User: The target is a bacterial DUF1993 domain-containing protein.

Target sequence: MSLTAYELSAGVFIRGLSNLKAQLMKAEAHAVASGGGESALLDARLSEEGRMQGAASDSPGDLHRYTLAAQVHWAAEGARLAMTQLLGAPRVPAASDARSFAELYQRLDATMSYLRDLVPGDLEAGLEREIVMEHRRGSMRSSGHQFLVAFAIPHFYYHVTAAYGILRNQGVRLTMGDFLGNWGAS

Starting binder: SEEDDKKIAKLKILQAYVGFKIVLALMKMQATDDDEKYDKLLELFEELFKIAGIILKAIQKLQS

In silico complex, binder last:
Amino acid sequence: MSLTAYELSAGVFIRGLSNLKAQLMKAEAHAVASGGGESALLDARLSEEGRMQGAASDSPGDLHRYTLAAQVHWAAEGARLAMTQLLGAPRVPAASDARSFAELYQRLDATMSYLRDLVPGDLEAGLEREIVMEHRRGSMRSSGHQFLVAFAIPHFYYHVTAAYGILRNQGVRLTMGDFLGNWGAS
Amino acid sequence: SEEDDKKIAKLKILQAYVGFKIVLALMKMQATDDDEKYDKLLELFEELFKIAGIILKAIQKLQS
Repeated sequence: MSLTAYELSAGVFIRGLSNLKAQLMKAEAHAVASGGGESALLDARLSEEGRMQGAASDSPGDLHRYTLAAQVHWAAEGARLAMTQLLGAPRVPAASDARSFAELYQRLDATMSYLRDLVPGDLEAGLEREIVMEHRRGSMRSSGHQFLVAFAIPHFYYHVTAAYGILRNQGVRLTMGDFLGNWGAS
Repeated sequence: SEEDDKKIAKLKILQAYVGFKIVLALMKMQATDDDEKYDKLLELFEELFKIAGIILKAIQKLQS
């Protein structure tokens, strides 16, 4: 059985973003119940520089420096930019200045709305499109399909998982079920 | 066939693992100011991407 291009791409991202939003809603409720401010959660990181000292040589680099807000931003923006690359559209990064849960929800909702409006046939062509990935020493090329499954989806879940980890580290009660969501319901 | 479906499933698990390694390499490349470390990570990144391509082609062959 094979998935459609839409199901493999936008569908995966919509489901992951929806689950992420639900986790953030629990995080906001946690902040209210504990009397803590939302800023404390939004600015939290997986590790502090002192904890990173013991793992600095093996750390994933920039991932541990990112705040919860930044992890959420890059999960959503990474998904959106991946779709623009599959569609051959110009990459225009959105500004990242969310300072509240409400602003994060607005960003997530806007991204999911964009993904829902994509035309499935255009995405089928996108899987065959050549994607050029720039780096300091030049560029690397792949098919849209390879780009999607080998990079875009893992990159998306890398940030989603970091956000989940930050929330749990901050005492928000999340389970594997919150991470996976309602994976069997239609 | 059922045997082909099992092979495809195993290849997809390997594909996901290699994808995760690719993202880790990229994140480390973006974090380092050391040109020698960057070049070693870039070499690893490119090799992992070649492996991902081989895996994808193997999956496509079994699905054809």

All structures and binding effects here come from computer models and have not been tested experimentally.

The first round changes the binder's M to K at position 27, in helix 1, where the methionine rests against target D62 and Y158. My claim is that the variant binds better than the starting design. Agree or disagree?

Reply: Agree, it is predicted to bind far better and becomes the working design. K27 keeps those contacts and adds hydrogen bonds to target H155 and H159. Its carbon chain probably stands in for methionine, while its positive tip suits the histidines and the acidic D62.

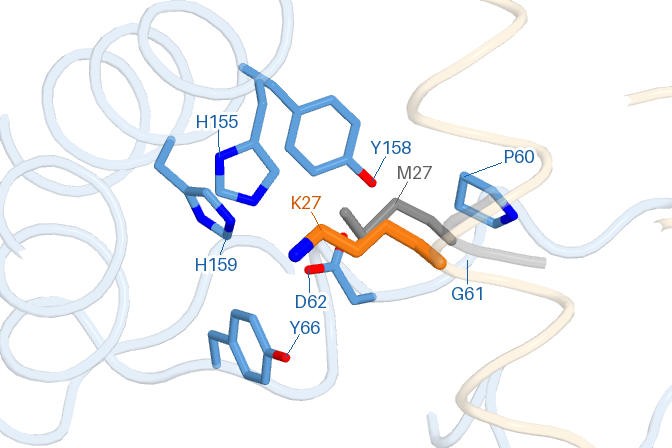
M to K at position 27, with the old side chain gray, the new one orange and target residues blue, including D62, H155, Y158 and H159. The close-ups each come from a single predicted structure, whose polar contacts are dashed; the discussion ignores those that don't recur across predictions.

User: Try K to R at position 27, replacing the lysine that bonds to those histidines. Can this variant beat the working design?

Reply: No, it falls far short in the predictions, so K27 stays. The variant has no reliable modelled placement, which leaves the cause uncertain. Positive charge alone seems insufficient, and arginine's broader tip may not fit.

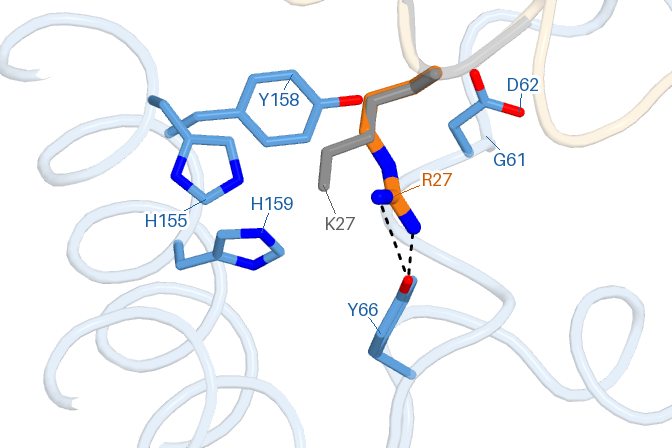
K to R at position 27, near target D62, H155, Y158 and H159.

User: In helix 2, L42 lies against target H135 and R137. L to N at position 42: keep or toss?

Reply: Toss; predicted binding worsens sharply. N42 only grazes H135 and loses R137. The shorter, polar side chain probably cannot cover this target loop as leucine does.

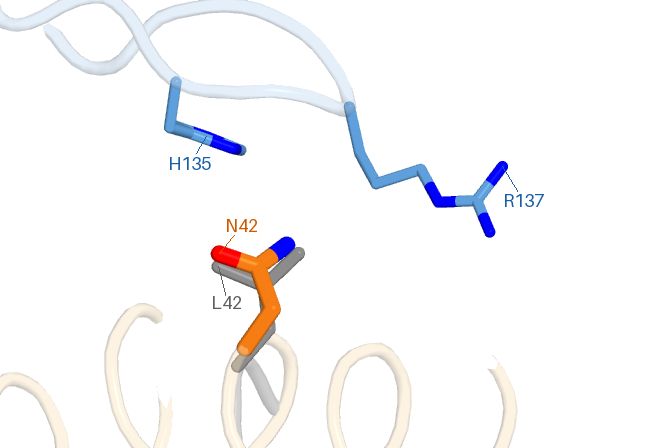
L to N at position 42, beside target H135 and R137.

User: I claim that K to E at position 27 improves binding. It replaces the lysine touching target D62, H155, Y158 and H159. Do you agree?

Reply: I disagree; it is predicted to bind far worse, and K27 stays. E27 hydrogen-bonds to target Y158 and the backbone of L63, but the histidine bonds disappear. A negative charge near D62 is probably unwelcome too.

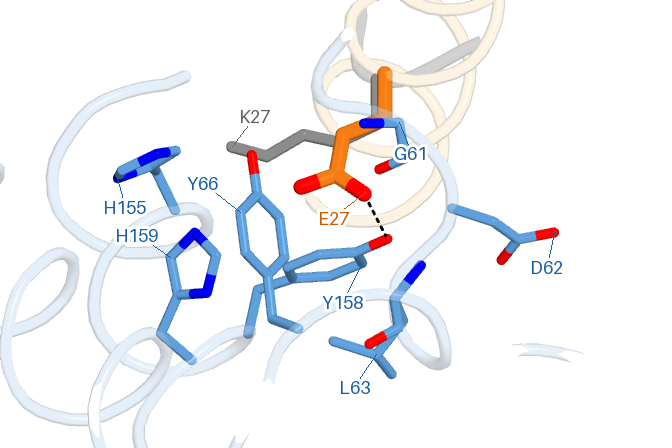
K to E at position 27, with target D62, L63, H155, Y158 and H159.

User: F45, in helix 2, touches target M140. Can F to W at position 45 outdo the working design?

Reply: No, the predictions show roughly a tie, so F45 remains. The larger ring also reaches target M133 and H135, but the binder's F49 loses touch with target S142. The gain and loss may cancel.

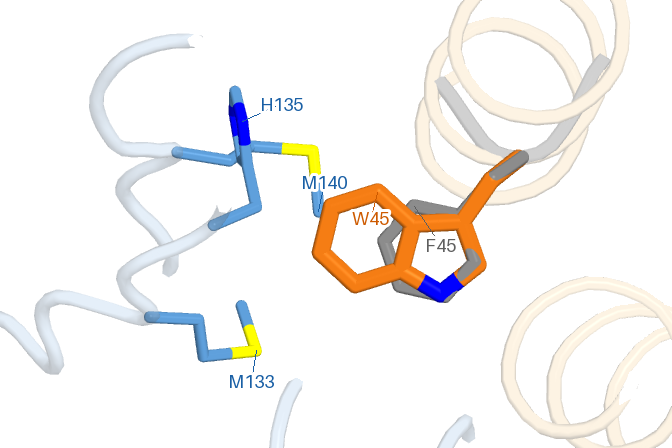
F to W at position 45, near target M133, H135 and M140.

User: L to I at position 42 changes the side chain against target H135 and R137. Keep it or toss it?

Reply: Toss it; modelled binding worsens. I42 touches the same residues, and binder E46 gains a hydrogen bond to target H135, but binder D35 loses its salt bridge with target R137. Branching closer to the backbone may shift how the loop sits.

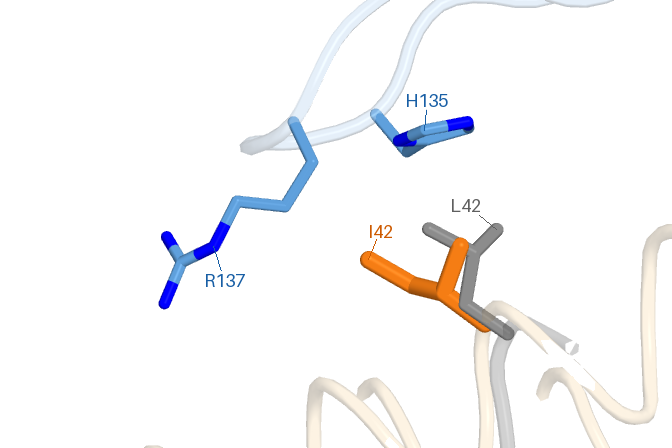
L to I at position 42, next to target H135 and R137.

User: F49, in helix 2, contacts target M133, M140, S142, Q146, A150 and F151, and has a backbone hydrogen bond to Q146. Suppose I claim that F to M at position 49 makes a better binder?

Reply: I disagree; it is expected to bind worse, so F49 stays. M49 retains the backbone bond but touches only M140 and Q146. A slim, flexible chain probably fills this pocket less well than a flat ring.

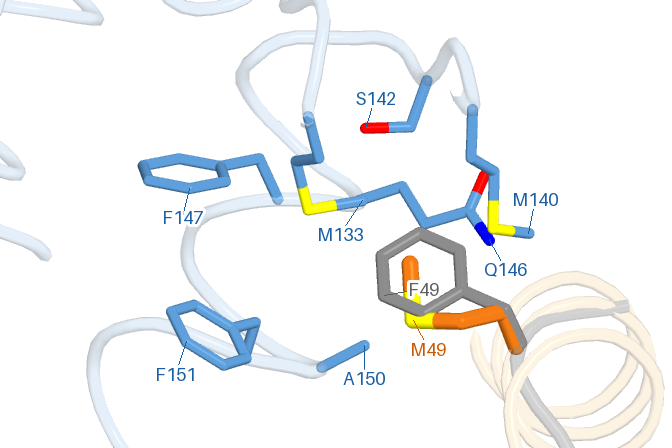
F to M at position 49, among target M133, M140, S142, Q146, A150 and F151.

User: K28, in helix 1, sits against target P60. Can K to Q at position 28 bind more tightly than the working design?

Reply: No, the two are predicted to be about level, and K28 is retained. Q28 makes no lasting contact with the target, which suggests that the P60 contact is worth little.

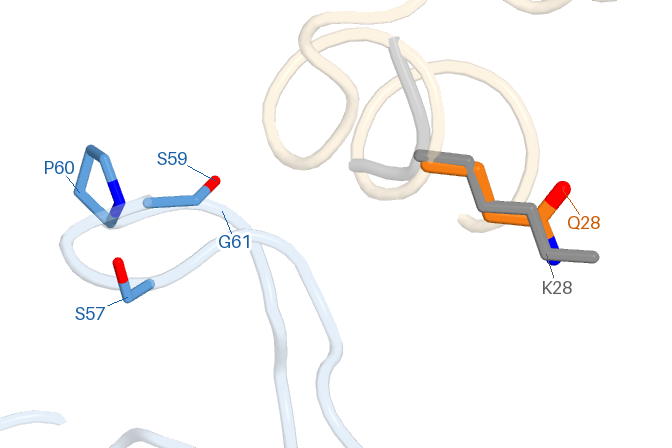
K to Q at position 28, near target S59, P60 and G61.

User: I22, also in helix 1, touches target A150. I to E at position 22: keep or toss?

Reply: Toss; predicted binding drops steeply. The models give no dependable binding arrangement, so the new contacts are unknown. One plausible cause is the cost of burying a charge against a nonpolar surface.

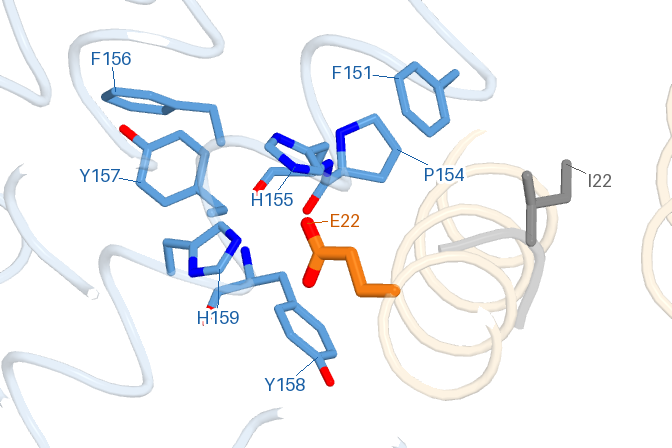
I to E at position 22, with the variant overlaid on the earlier design's pose, near target F151, P154, H155 and Y158.

User: F20, in helix 1, leans on target Y158. My claim is that F to L at position 20 strengthens binding. Agree or disagree?

Reply: Disagree; it binds worse in the models, so F20 stays. L20 merely brushes target P154 and Y158. Leucine is hydrophobic too, but probably lacks the reach and broad face of the ring.

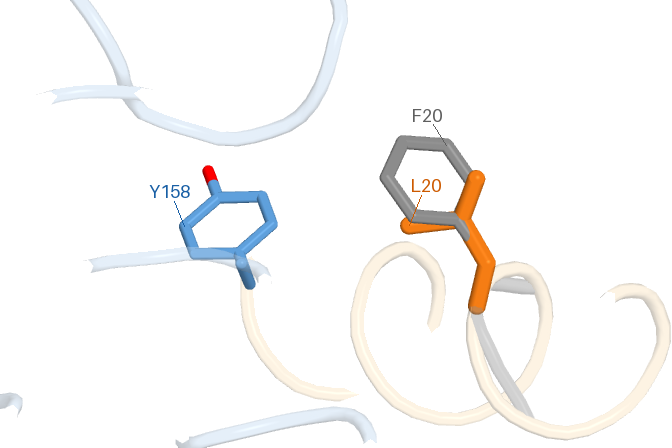
F to L at position 20, beside target Y158.

User: Y38, in helix 2, lies along target R136 and R137 and hydrogen-bonds to the R136 backbone. Can Y to F at position 38 beat the working design?

Reply: No, it is predicted to fall well short, and Y38 stays. F38 still touches both arginines, but the hydrogen bond is gone. The mutation removes only the hydroxyl, so that bond is probably an important anchor.

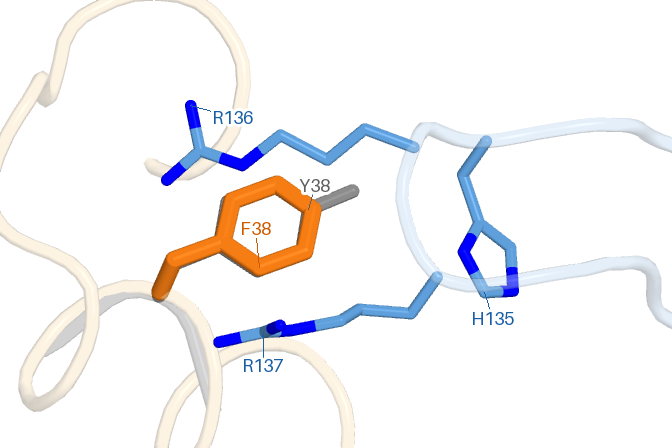
Y to F at position 38, with target H135, R136 and R137.

User: L26, in helix 1, meets target F151. Should L to F at position 26 be kept or tossed?

Reply: Kept; predicted binding improves, and the working design now carries F26 and K27. F26 still meets F151, and the binder's F45 now touches it too. The rings probably form a snugger aromatic cluster.

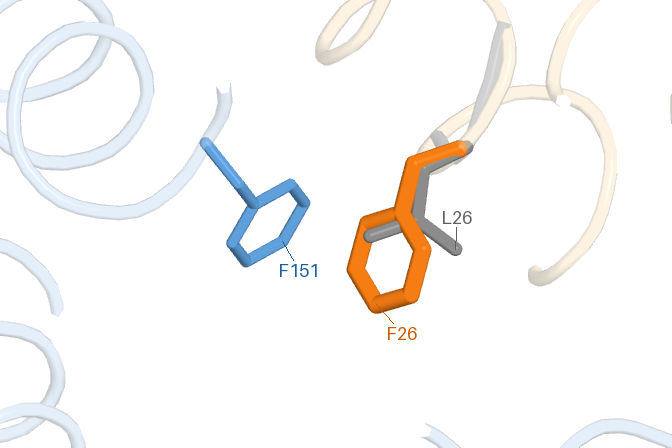
L to F at position 26, against target F151.

User: With F26 in place, I claim that K to E at position 27 gives a better binder. The lysine touches target D62 and Y158 and bonds to H155 and H159. Do you agree?

Reply: I disagree; it is again predicted to bind worse, though less drastically, and K27 stays. E27 touches target Y158 and now hydrogen-bonds to Y66. As before, its new bonding apparently cannot make up for losing the histidines and placing an acid near D62.

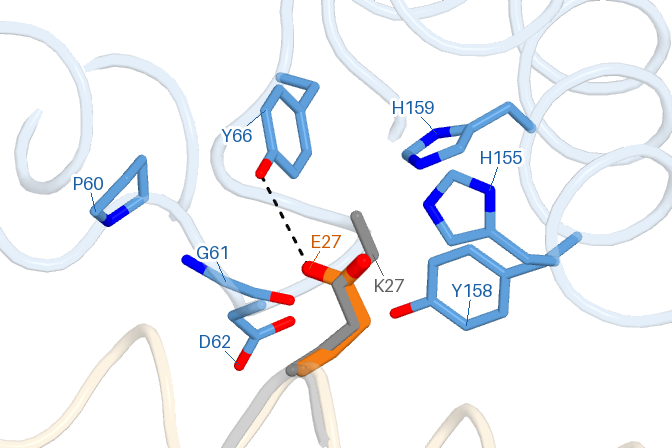
K to E at position 27, with target D62, Y66, H155, Y158 and H159.

User: F49 sits among target M133, M140, S142, Q146 and A150. Can F to K at position 49 outperform the working design?

Reply: No, its computed binding is far weaker, so F49 remains. K49 touches M140 and S142, keeps the backbone bond to Q146 and adds a hydrogen bond to the backbone of target R141. However, it loses M133 and A150, while binder I22 parts from target A150 and binder F45 from target F151. A thin, charged chain seems a poor filler for this largely nonpolar pocket.

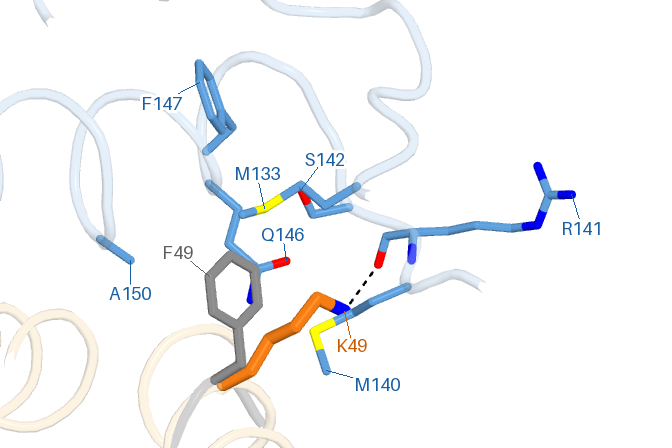
F to K at position 49, among target M133, M140, R141, S142, Q146 and A150.

User: L to M at position 42 again replaces the leucine against target H135 and R137. Keep or toss?

Reply: Toss; binding is predicted to worsen. M42 touches the same residues, so the contacts do not explain the drop. With isoleucine also falling short, leucine's particular shape may matter.

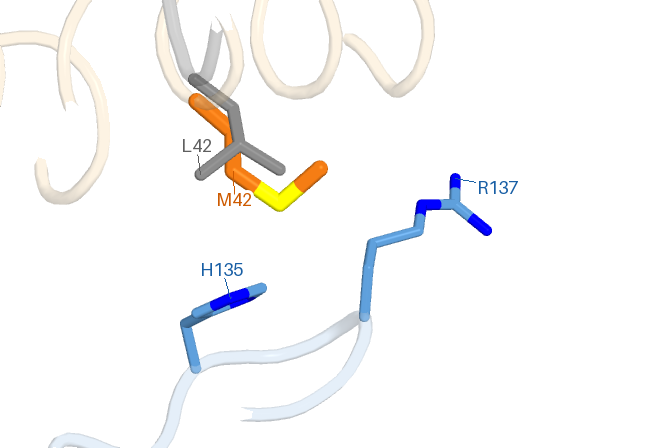
L to M at position 42, alongside target H135 and R137.

User: I claim that F to L at position 49, in the pocket running from target M133 and M140 to A150, improves binding. Agree or disagree?

Reply: Disagree; predicted binding is much worse, and F49 stays. L49 keeps the backbone bond to Q146, but its side chain reaches only M140. Binder F45 loses target F151, and a new backbone hydrogen bond between binder K28 and target D62 does not compensate. Together with the methionine and lysine results, this suggests the pocket needs a ring's breadth.

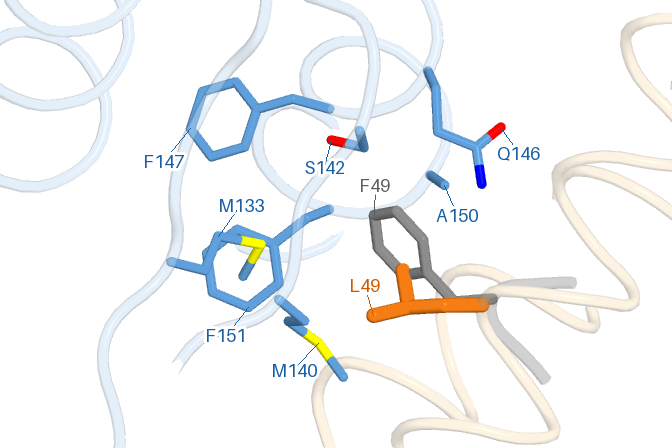
F to L at position 49, with target M133, M140, Q146, A150 and F151.

User: F26 rests against target F151. Can F to Y at position 26 improve on the working design?

Reply: No, it is predicted to be roughly a draw, so F26 stays. Y26 makes the same contact with F151. The ring seems to do the work, with the hydroxyl tolerated but adding nothing evident.

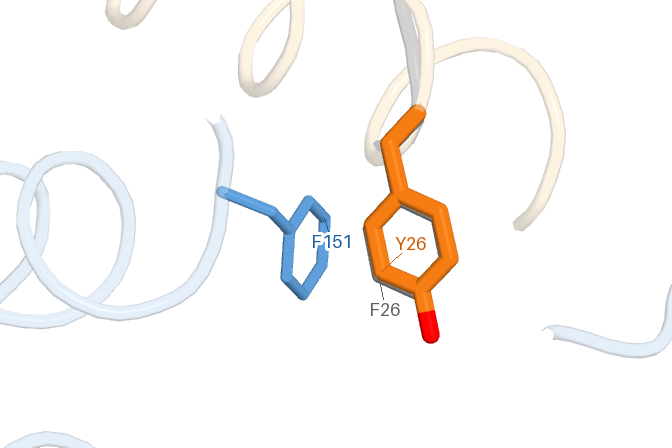
F to Y at position 26, next to target F151.

User: Which design is best overall, and what does this target want from a binder?

Reply: The best carries M to K at position 27 and L to F at position 26. It is predicted to bind far better than the start, with a confidently modelled interface.

Its sequence is: SEEDDKKIAKLKILQAYVGFKIVLAFKKMQATDDDEKYDKLLELFEELFKIAGIILKAIQKLQS

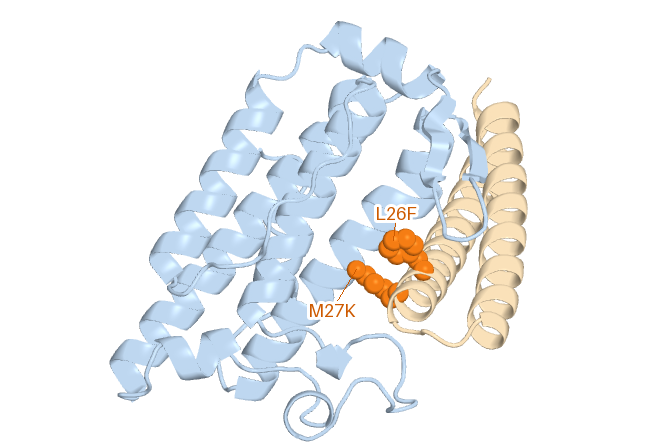
The whole final complex, with the target pale blue, the binder pale orange and the side chains that differ from the start as orange spheres.

On the binder's first helix, the predictions favor lysine at 27, bonding to target H155 and H159 beside D62, and an aromatic ring at 26 against target F151. They also favor phenylalanine at 20 and the nonpolar isoleucine at 22. Binder V23 and L24 help cover target Y158, though neither was varied.

On the second helix, they favor phenylalanine at 49, filling the pocket between target M133, M140 and A150. Along the target's H135 to R137 loop, they favor leucine at 42 and tyrosine at 38, whose hydroxyl bonds to the backbone. Binder D35 and D39, also never varied, form salt bridges with target R137. There is some freedom for tryptophan at 45, tyrosine at 26 and glutamine at 28.

The predictions argue against arginine at 27, glutamate at 22 or 27, losing the ring at 20 or 49, and removing the hydroxyl at 38. Even close substitutes for L42 fare worse in the models, so side-chain shape appears to matter here as well as chemical class.